The starting design is an antibody Fv set against an antibiotic biosynthesis monooxygenase from a Rhodospirillaceae bacterium. Its heavy chain (HC) and light chain (LC) are each numbered sequentially, not by an antibody scheme.

Target: MYVAINRFKIILGRENDFEKIWHGRDIHLDKVPGFIEFHLLKSKNNAKHALYTSQSTWISEDDFSNWTKSDSFRQAHKGADRHSDIYLGHPKFEGFEVIM

Starting design: VH: EVQLQQSGPELVQPGASVKISCKTSGYEKTVNFRHWVKQSHGKSLEWIGGIVLSVGVASYKQSFKDKATLTVDKSSSTAYMELNSLTSEDSAVYYCATLSSEYWGQGTLVTVSA VL: DILLTQSPAILSVSPGERVSFSCRASQSVYFLLHWFQQRINGSPRLLIEYAQFPVSGIPSRFSGSGSGTDFTLTINSVESEDIADYYCQQTFEDPLTFGSGTKLEIK

Structure prediction before any mutation:
């Protein structure tokens, strides 16, 4: 079992705009082979930014990797410059094997 | 279409400072980040840092923290990079680019010579 | 810092040949690997983002593959306009880093 996370640093005051992007996303991830569940997590703001984490859980790392090669993934990431007005840089990705 | 226009070439003495500009035109307001990249002659590309235009928040590669200062002028959509205490090792072409790196400036040649 | 090792340093091929560029990361960068073309006296040009996705306007002869630590850029039929240096870049962690580059020459 594999967990993929992205951490997003968001310009303070733009939290609603970021959340609208995620609420407006295609929720048909449940039809992607190997997808188990998704959560968008909100951290306590600090003086410089708002912090969000997307967390997706997959049967295997290969299932996640196959999703990253799909057209749905491509469409979600082609607009990086179009959404740059709310981000403080690239999101930070990390992947985890579930061991317990 | 986004276009990044950089300031012209600089010939400077050792120990001096130089300030390079990167002006954005033809962009939508969503193009809010600028990377800065160094390329010494015949060498690969080296990331210097980046800056968020709307709030002026900058980040730097550690080796450039004492060499480079990134700033913005929000009214003109212009990012700046100042390089201080120049030496011959600072002679390079310097580029600015958007967050995705889909758009690049034309580059600014900095030559440090006696 | 994540080291990106490109090999070979120089590729010399005939027009119409298939060519592949290798990029190896010192640790996994997952899918966060991108490819750039730089012609002589030109700015870098983004070719492939997220390992395998050509950006708009890139000729169909360019493709990318790989994940984790090993990545490949392929030109399936080289044309004379493809003479350039090619770089990989990771955006997995700061500082962002580029590979050493591979120079493509046409015989």
């Amino acid at each position: 079992m594999y967990v993929a996370i992205n951490r997003f640093k968001i310009i303070l005051g733009r939290e609603n705009d970021f959340e609208k992007i995620w609420h407006g996303r295609d929720i048909h991830l449940d039809k992607v082979p190997g997808f188990i569940e998704f959560h968008l997590l909100k951290s306590k703001n600090n003086a410089k930014h708002a912090l969000y984490t997307s967390q997706s859980t997959w049967i295997s790392e290969d299932d996640f990797s196959n999703w990253t090669k799909s057209d749905s993934f491509r469409q979600a990431h082609k607009g990086a410059d179009r959404h740059s007005d709310i981000y403080l840089g690239h999101p930070k990705f990390e992947g985890f094997e579930v061991i317990m | 279409e986004v276009q990044l226009q950089q300031s012209g070439p600089e010939l400077v003495q050792p120990g001096a400072s130089v300030k390079i500009s990167c002006k954005t035109s033809g962009y939508e307001k969503t193009v809010n980040f600028r990377h800065w990249v160094k390329q010494s002659h015949g060498k690969s590309l080296e990331w210097i840092g980046g800056i968020v235009l709307s709030v002026g928040v900058a980040s730097y590669k550690q080796s450039f923290k004492d060499k480079a200062t990134l700033t913005v002028d929000k009214s003109s959509s212009t990012a700046y990079m100042e390089l201080n205490s120049l030496t011959s090792e600072d002679s390079a072409v310097y580029y600015c680019a958007t967050l995705s790196s889909e758009y690049w400036g034309q580059g600014t040649l900095v030559t440090v010579s006696a | 810092d994540i080291l990106l090792t490109q090999s070979p340093a120089i590729l010399s091929v005939s027009p119409g040949e298939r060519v592949s560029f290798s990029c190896r990361a010192s640790q996994s960068v997952y899918f966060l690997l991108h490819w750039f073309q730089q012609r002589i006296n030109g700015s870098p040009r983004l070719l492939i983002e997220y390992a395998q996705f050509p950006v708009s306007g890139i000729p169909s002869r360019f493709s990318g593959s790989g994940s984790g630590t090993d990545f490949t850029l392929t030109i399936n039929s080289v044309e004379s306009e493809d003479i350039a240096d090619y770089y990989c870049q990771q955006t997995f962690e700061d500082p962002l880093t580029f590979g050493s580059g591979t120079k493509l020459e046409i015989k």

The HC loops lie along the target's D81 to H90 stretch. The LC covers target F64, T68, F73 and F93 with largely aromatic side chains, and LC D94 forms a salt bridge with target K92. All structures and changes in binding here come from computation, not experiment.

## Trial 1

Do HC T30S, LC Y30F and LC F31L together affect binding?

Result: They seem to: predicted binding weakens greatly. HC T30 met target R82 and S84, LC Y30 met F93 and G95, and LC F31 nestled among F64, T68, F73 and F93. The variant cannot be placed reliably, so its contacts are unknown, and no single mutation can be blamed.

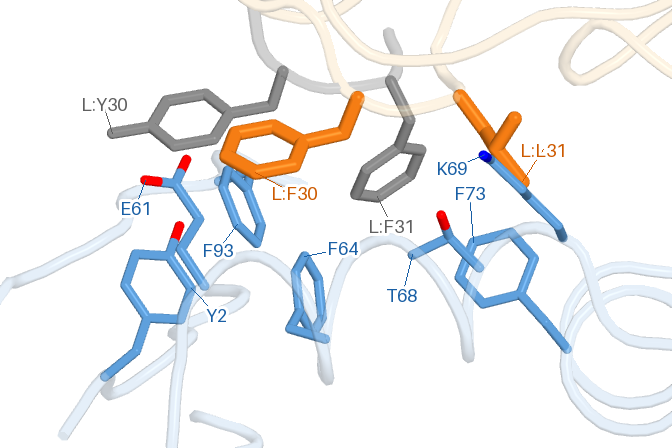
LC Y30F and F31L near target F64, T68, F73 and F93, with old side chains gray, new ones orange and target residues blue. These views use one predicted model apiece and draw its polar contacts as dashes; only those that persist from model to model count as bonds in the text.

## Trial 2

Does the LC F53H variant bind more tightly or more loosely than the running best?

Result: More tightly, by prediction, and it is carried forward. In CDR-L2, histidine keeps phenylalanine's contacts with target K69, F73 and R74 and adds a hydrogen bond to the T68 backbone. A polar ring probably suits this partly polar patch, although LC Y30 loses its bond to target G95.

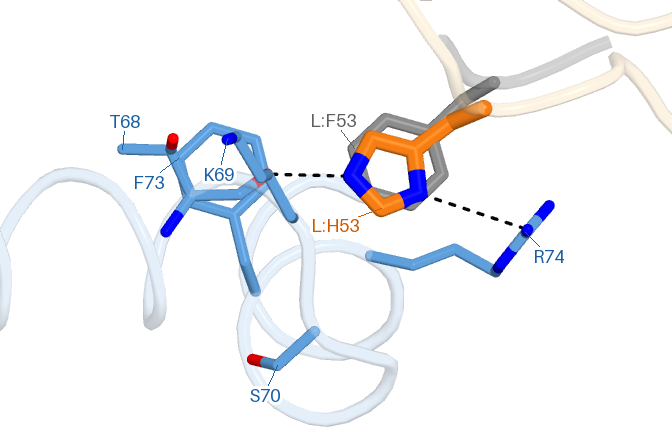
LC F53H beside target T68, K69, F73 and R74.

## Trial 3

If LC F31Y were the only difference from the running best, would binding remain the same?

Result: Yes, it is predicted to stay about level, so the mutation is set aside. The ring still meets target F64, T68, F73 and F93. Its new hydroxyl bonds to N6, perhaps only repaying the cost of leaving water.

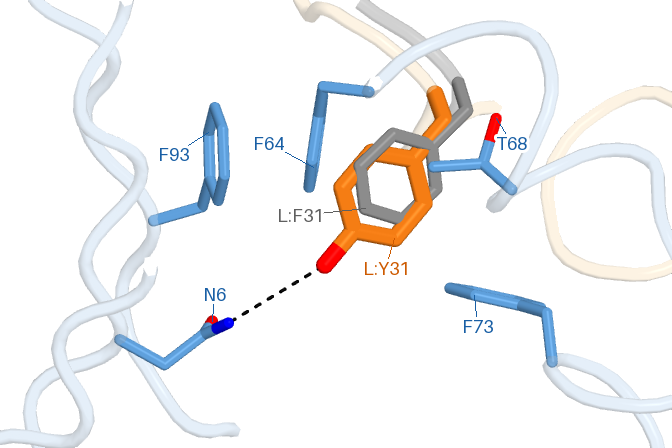
LC F31Y among target N6, F64, T68, F73 and F93.

## Trial 4

Does HC F33Y do anything to binding?

Result: Not really; it is computed to be neutral and is not kept. Either ring in CDR-H1 rests against target G89, and the hydroxyl finds no target partner.

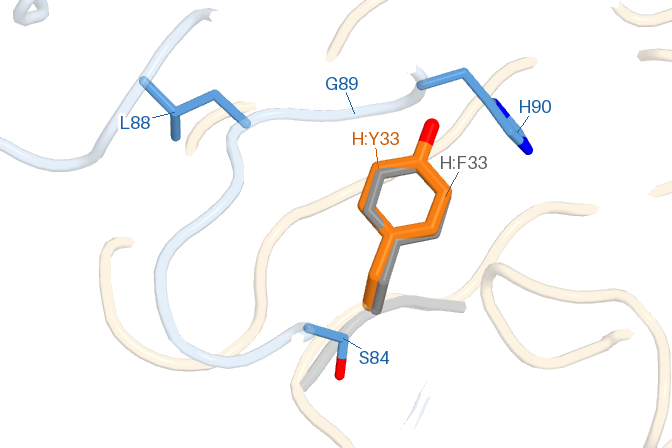
HC F33Y near target G89 and H90.

## Trial 5

Does LC H53S make this a weaker binder?

Result: Yes, weaker in the prediction, so histidine stays. Serine touches only target R74, giving up K69, F73 and the T68 backbone bond. Polarity without a ring's reach appears insufficient.

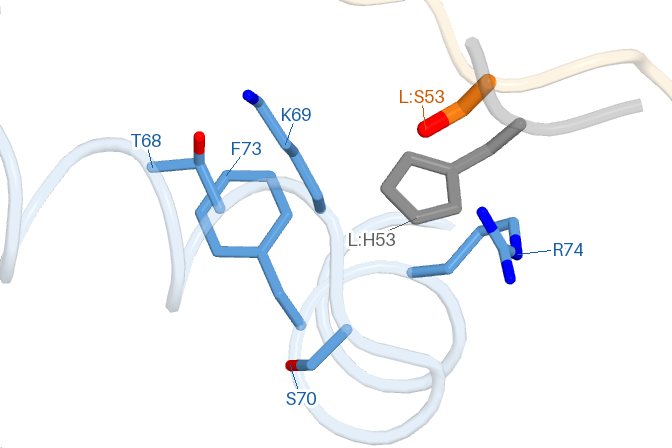
LC H53S beside target T68, K69, F73 and R74.

## Trial 6

Do HC K29P and HC F33Y together affect binding?

Result: They seem to: predicted binding improves, and both are kept. HC K29 had no steady contact, whereas proline lies against target R82, S84 and D85. HC Y33 still meets G89, while CDR-H3 loses hydrogen bonds to D81. Since F33Y alone was neutral, proline is the likely contributor, possibly also by stiffening CDR-H1.

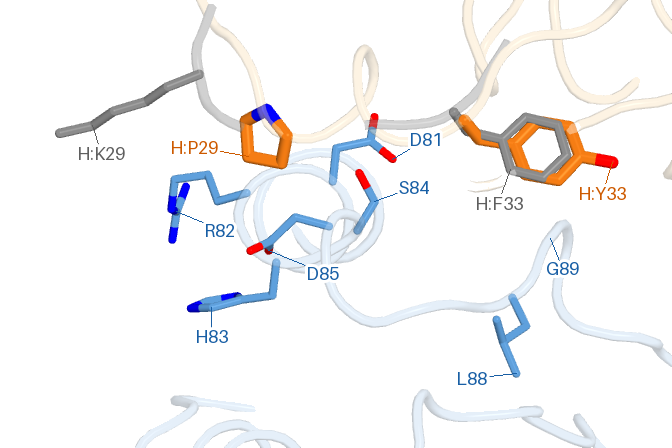
HC K29P and F33Y near target R82, S84, D85 and G89, with the old binder laid onto the new pose.

## Trial 7

With HC T30S, HC L99Y and LC F31Y, is binding tighter or looser?

Result: Neither; it is modelled as about equal, and the running best stands. In CDR-H3, HC Y99 extends leucine's contacts with target G89 and H90 to S84 and Y87, and bonds to the G89 backbone. HC S30 and LC Y31 keep their predecessors' contacts. Losses elsewhere, including HC P29's touch on target S84, may offset the gains.

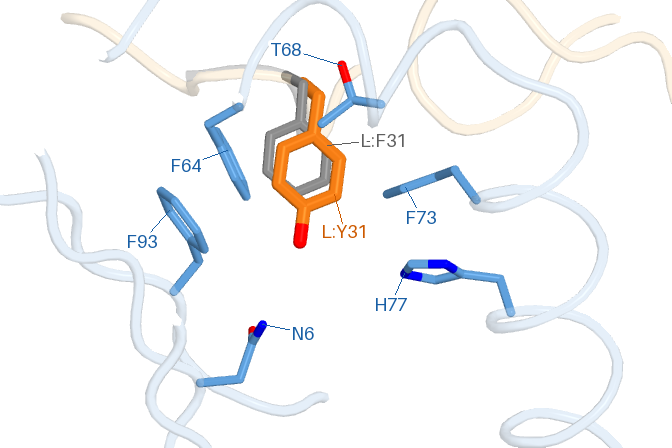
LC F31Y among target F64, T68, F73 and F93.

## Trial 8

If HC L99Y, LC Y30H and LC F31Y were the only differences, would binding remain the same?

Result: No, it is expected to increase, and all three are carried forward. HC Y99 again spans target S84, Y87, G89 and H90, and LC Y31 keeps the same neighbours. LC H30 retains target F93 but lets go of G95. Comparison with trial 7 hints that histidine helps, though it is not isolated and its contacts do not explain a gain.

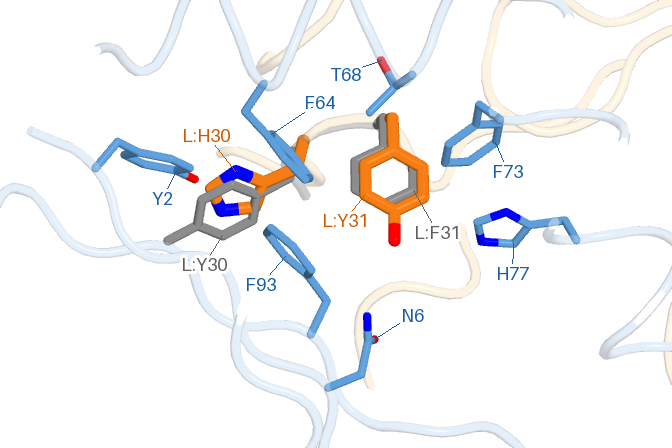
LC F31Y and Y30H near target F64, T68, F73 and F93.

## Trial 9

Does LC F92L do anything to binding?

Result: Not really; predicted binding holds, and phenylalanine stays. Leucine in CDR-L3 still touches target F93, though a backbone hydrogen bond to K92 disappears. Nonpolar bulk may be enough here.

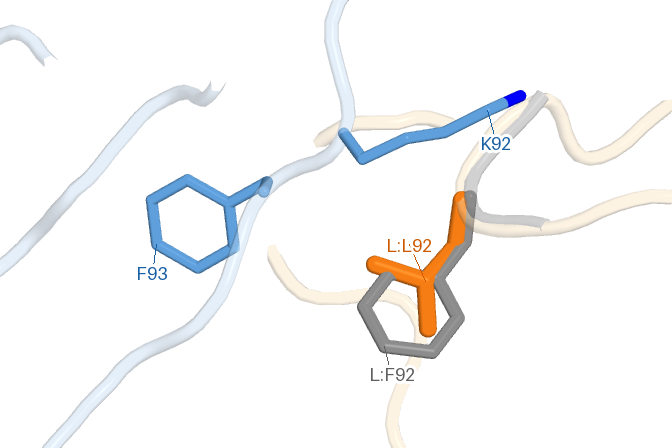
LC F92L beside target K92 and F93.

## Trial 10

Does HC V52W make this a weaker binder?

Result: Yes, far weaker by computation, and it is dropped. Valine in CDR-H2 touched target L88; tryptophan also reaches S84, Y87 and G89. However, HC P29, T30 and N32 lose contacts with target S84 or D85. Despite new bonds elsewhere, the bulky ring probably unsettles CDR-H1.

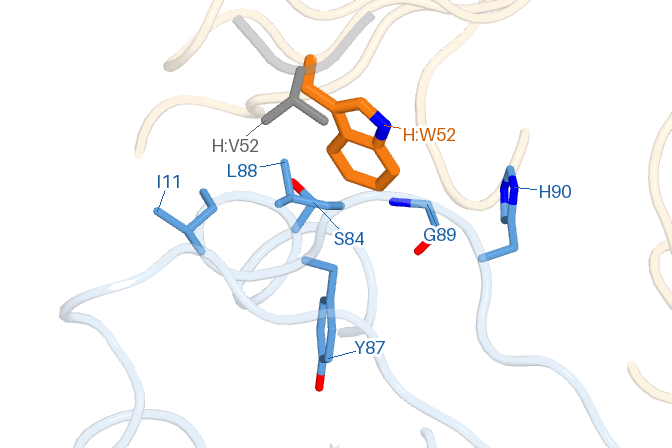
HC V52W near target S84, Y87, L88 and G89.

## Trial 11

Do LC H53F and LC P54S together affect binding?

Result: They seem to: predicted binding weakens, so neither is kept. Phenylalanine contacts target K69, S70, F73 and R74 but cannot make histidine's bond to T68. LC S54 gains a backbone bond to R74, which proline only grazed. The loss echoes trial 2, though removing proline may also matter.

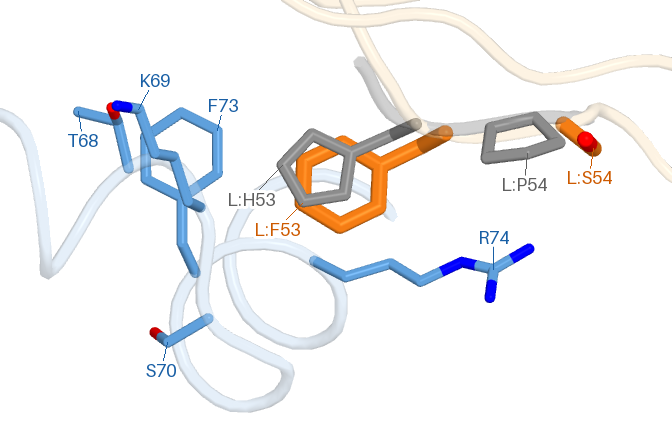
LC H53F and P54S beside target T68, K69, F73 and R74.

## Trial 12

Does the LC L32D variant bind more tightly or more loosely?

Result: Much more loosely, as modelled, so leucine stays. Leucine in CDR-L1 sits against target F93, which aspartate scarcely reaches. Placing a charge beside this nonpolar ring is probably costly too.

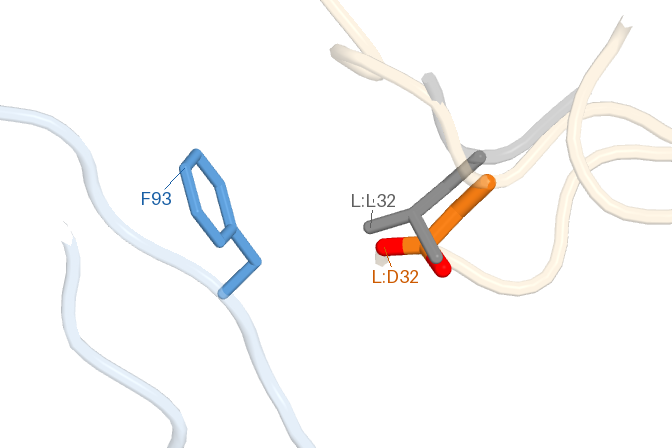
LC L32D beside target F93.

## Trial 13

If HC N32F, HC S54V and LC F92V were the only differences, would binding remain the same?

Result: No, it is predicted to fall sharply, and none is kept. HC F32 still touches target D85 but loses asparagine's bond to its backbone, and neighbouring HC P29 and T30 lose contacts too. HC V54 gives up serine's faint touch on target I11, while LC V92 stays against F93. Disruption of CDR-H1 is a plausible but unproven cause.

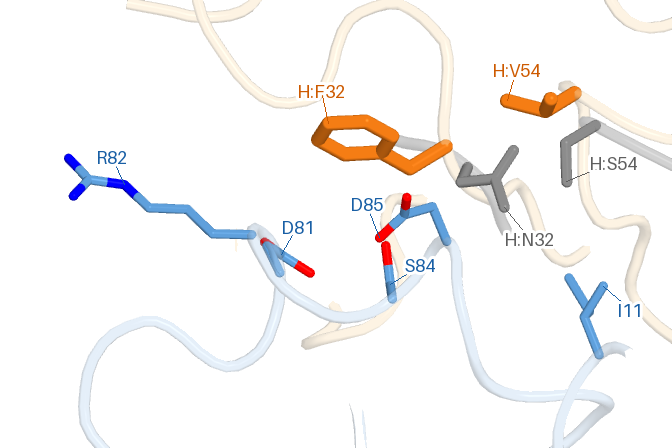
HC N32F and S54V near target I11, R82, S84 and D85.

## Trial 14

Does LC E93M do anything to binding?

Result: Yes, it greatly weakens predicted binding and is discarded. In the running best, this CDR-L3 glutamate forms a salt bridge with target K92. Uncharged methionine finds no lasting contact, suggesting that the charge matters.

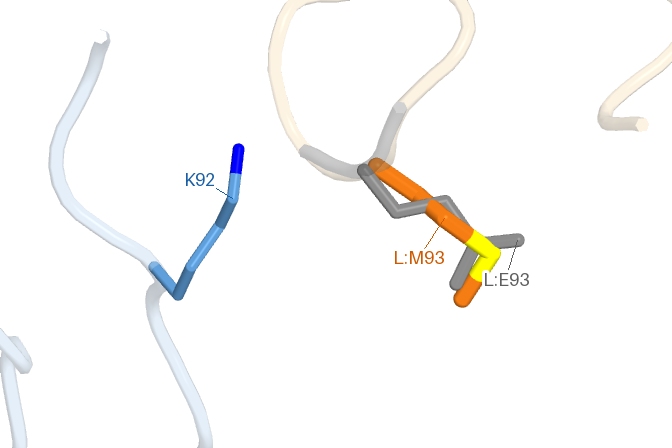
LC E93M near target K92.

## Trial 15

Does LC L96S make this a weaker binder?

Result: No, a stronger one by prediction, and it is kept. Leucine in CDR-L3 only brushed target H90, serine makes no regular contact, and HC Y99 loses its hold on target G89. These contacts do not explain the gain.

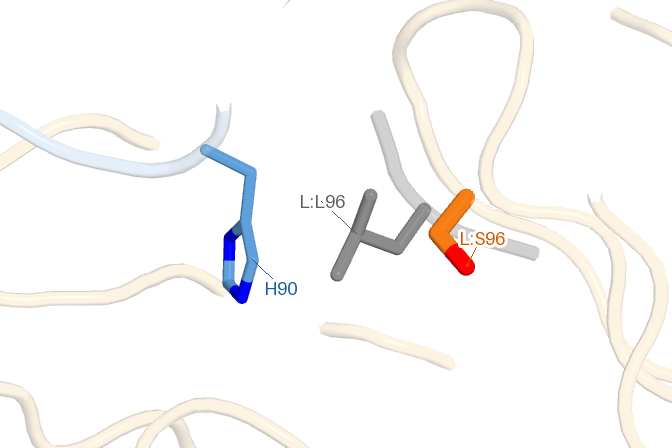
LC L96S near target H90.

## Trial 16

Does HC T30S affect binding?

Result: It doesn't appear to in the prediction, so threonine stays. Serine keeps the backbone bond to target S84 but loses contact with D81, while HC Y99 regains target G89. Threonine's methyl seems dispensable.

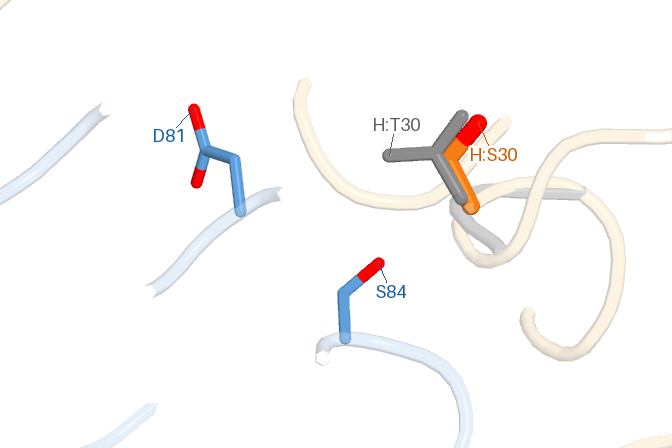
HC T30S beside target D81 and S84.

## What the target wants

The best design comes from trial 15 and is predicted to bind far better than the start, with a confidently modelled interface. It carries HC K29P, F33Y and L99Y, and LC Y30H, F31Y, F53H and L96S.

Final design: VH: EVQLQQSGPELVQPGASVKISCKTSGYEPTVNYRHWVKQSHGKSLEWIGGIVLSVGVASYKQSFKDKATLTVDKSSSTAYMELNSLTSEDSAVYYCATYSSEYWGQGTLVTVSA VL: DILLTQSPAILSVSPGERVSFSCRASQSVHYLLHWFQQRINGSPRLLIEYAQHPVSGIPSRFSGSGSGTDFTLTINSVESEDIADYYCQQTFEDPSTFGSGTKLEIK

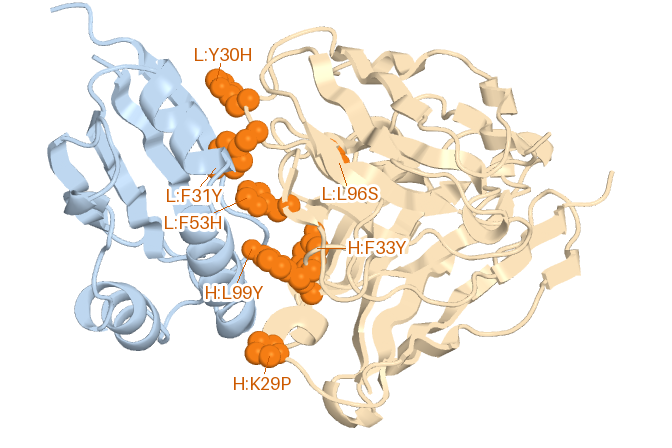
The whole final complex, with the target pale blue, the binder pale orange and side chains that differ from the start as orange spheres.

On the LC, the predictions favor nonpolar cover for target F73 and F93: an aromatic ring at 31, leucine at 32, and phenylalanine or leucine at 92. Histidine suits LC 53, where it combines ring contacts with a bond to the target's T68 backbone. Glutamate is favored at LC 93, near target K92, although LC D94 makes that salt bridge in the final model. Serine is preferred to leucine at LC 96, for unclear reasons.

On the HC, they favor proline at 29 against target R82 and D85, threonine or serine at 30 beside S84, and compact valine at 52 against L88. HC N32 bonds to target D85 and is probably worth keeping. HC Y99 and LC H30 belong to the best design, but neither was tested alone.

The predictions argue against a charge at LC 32, losing the charge at LC 93, a small side chain at LC 53 and a bulky one at HC 52. Extra contacts do not by themselves bring better predicted binding, especially when neighbouring loops lose theirs.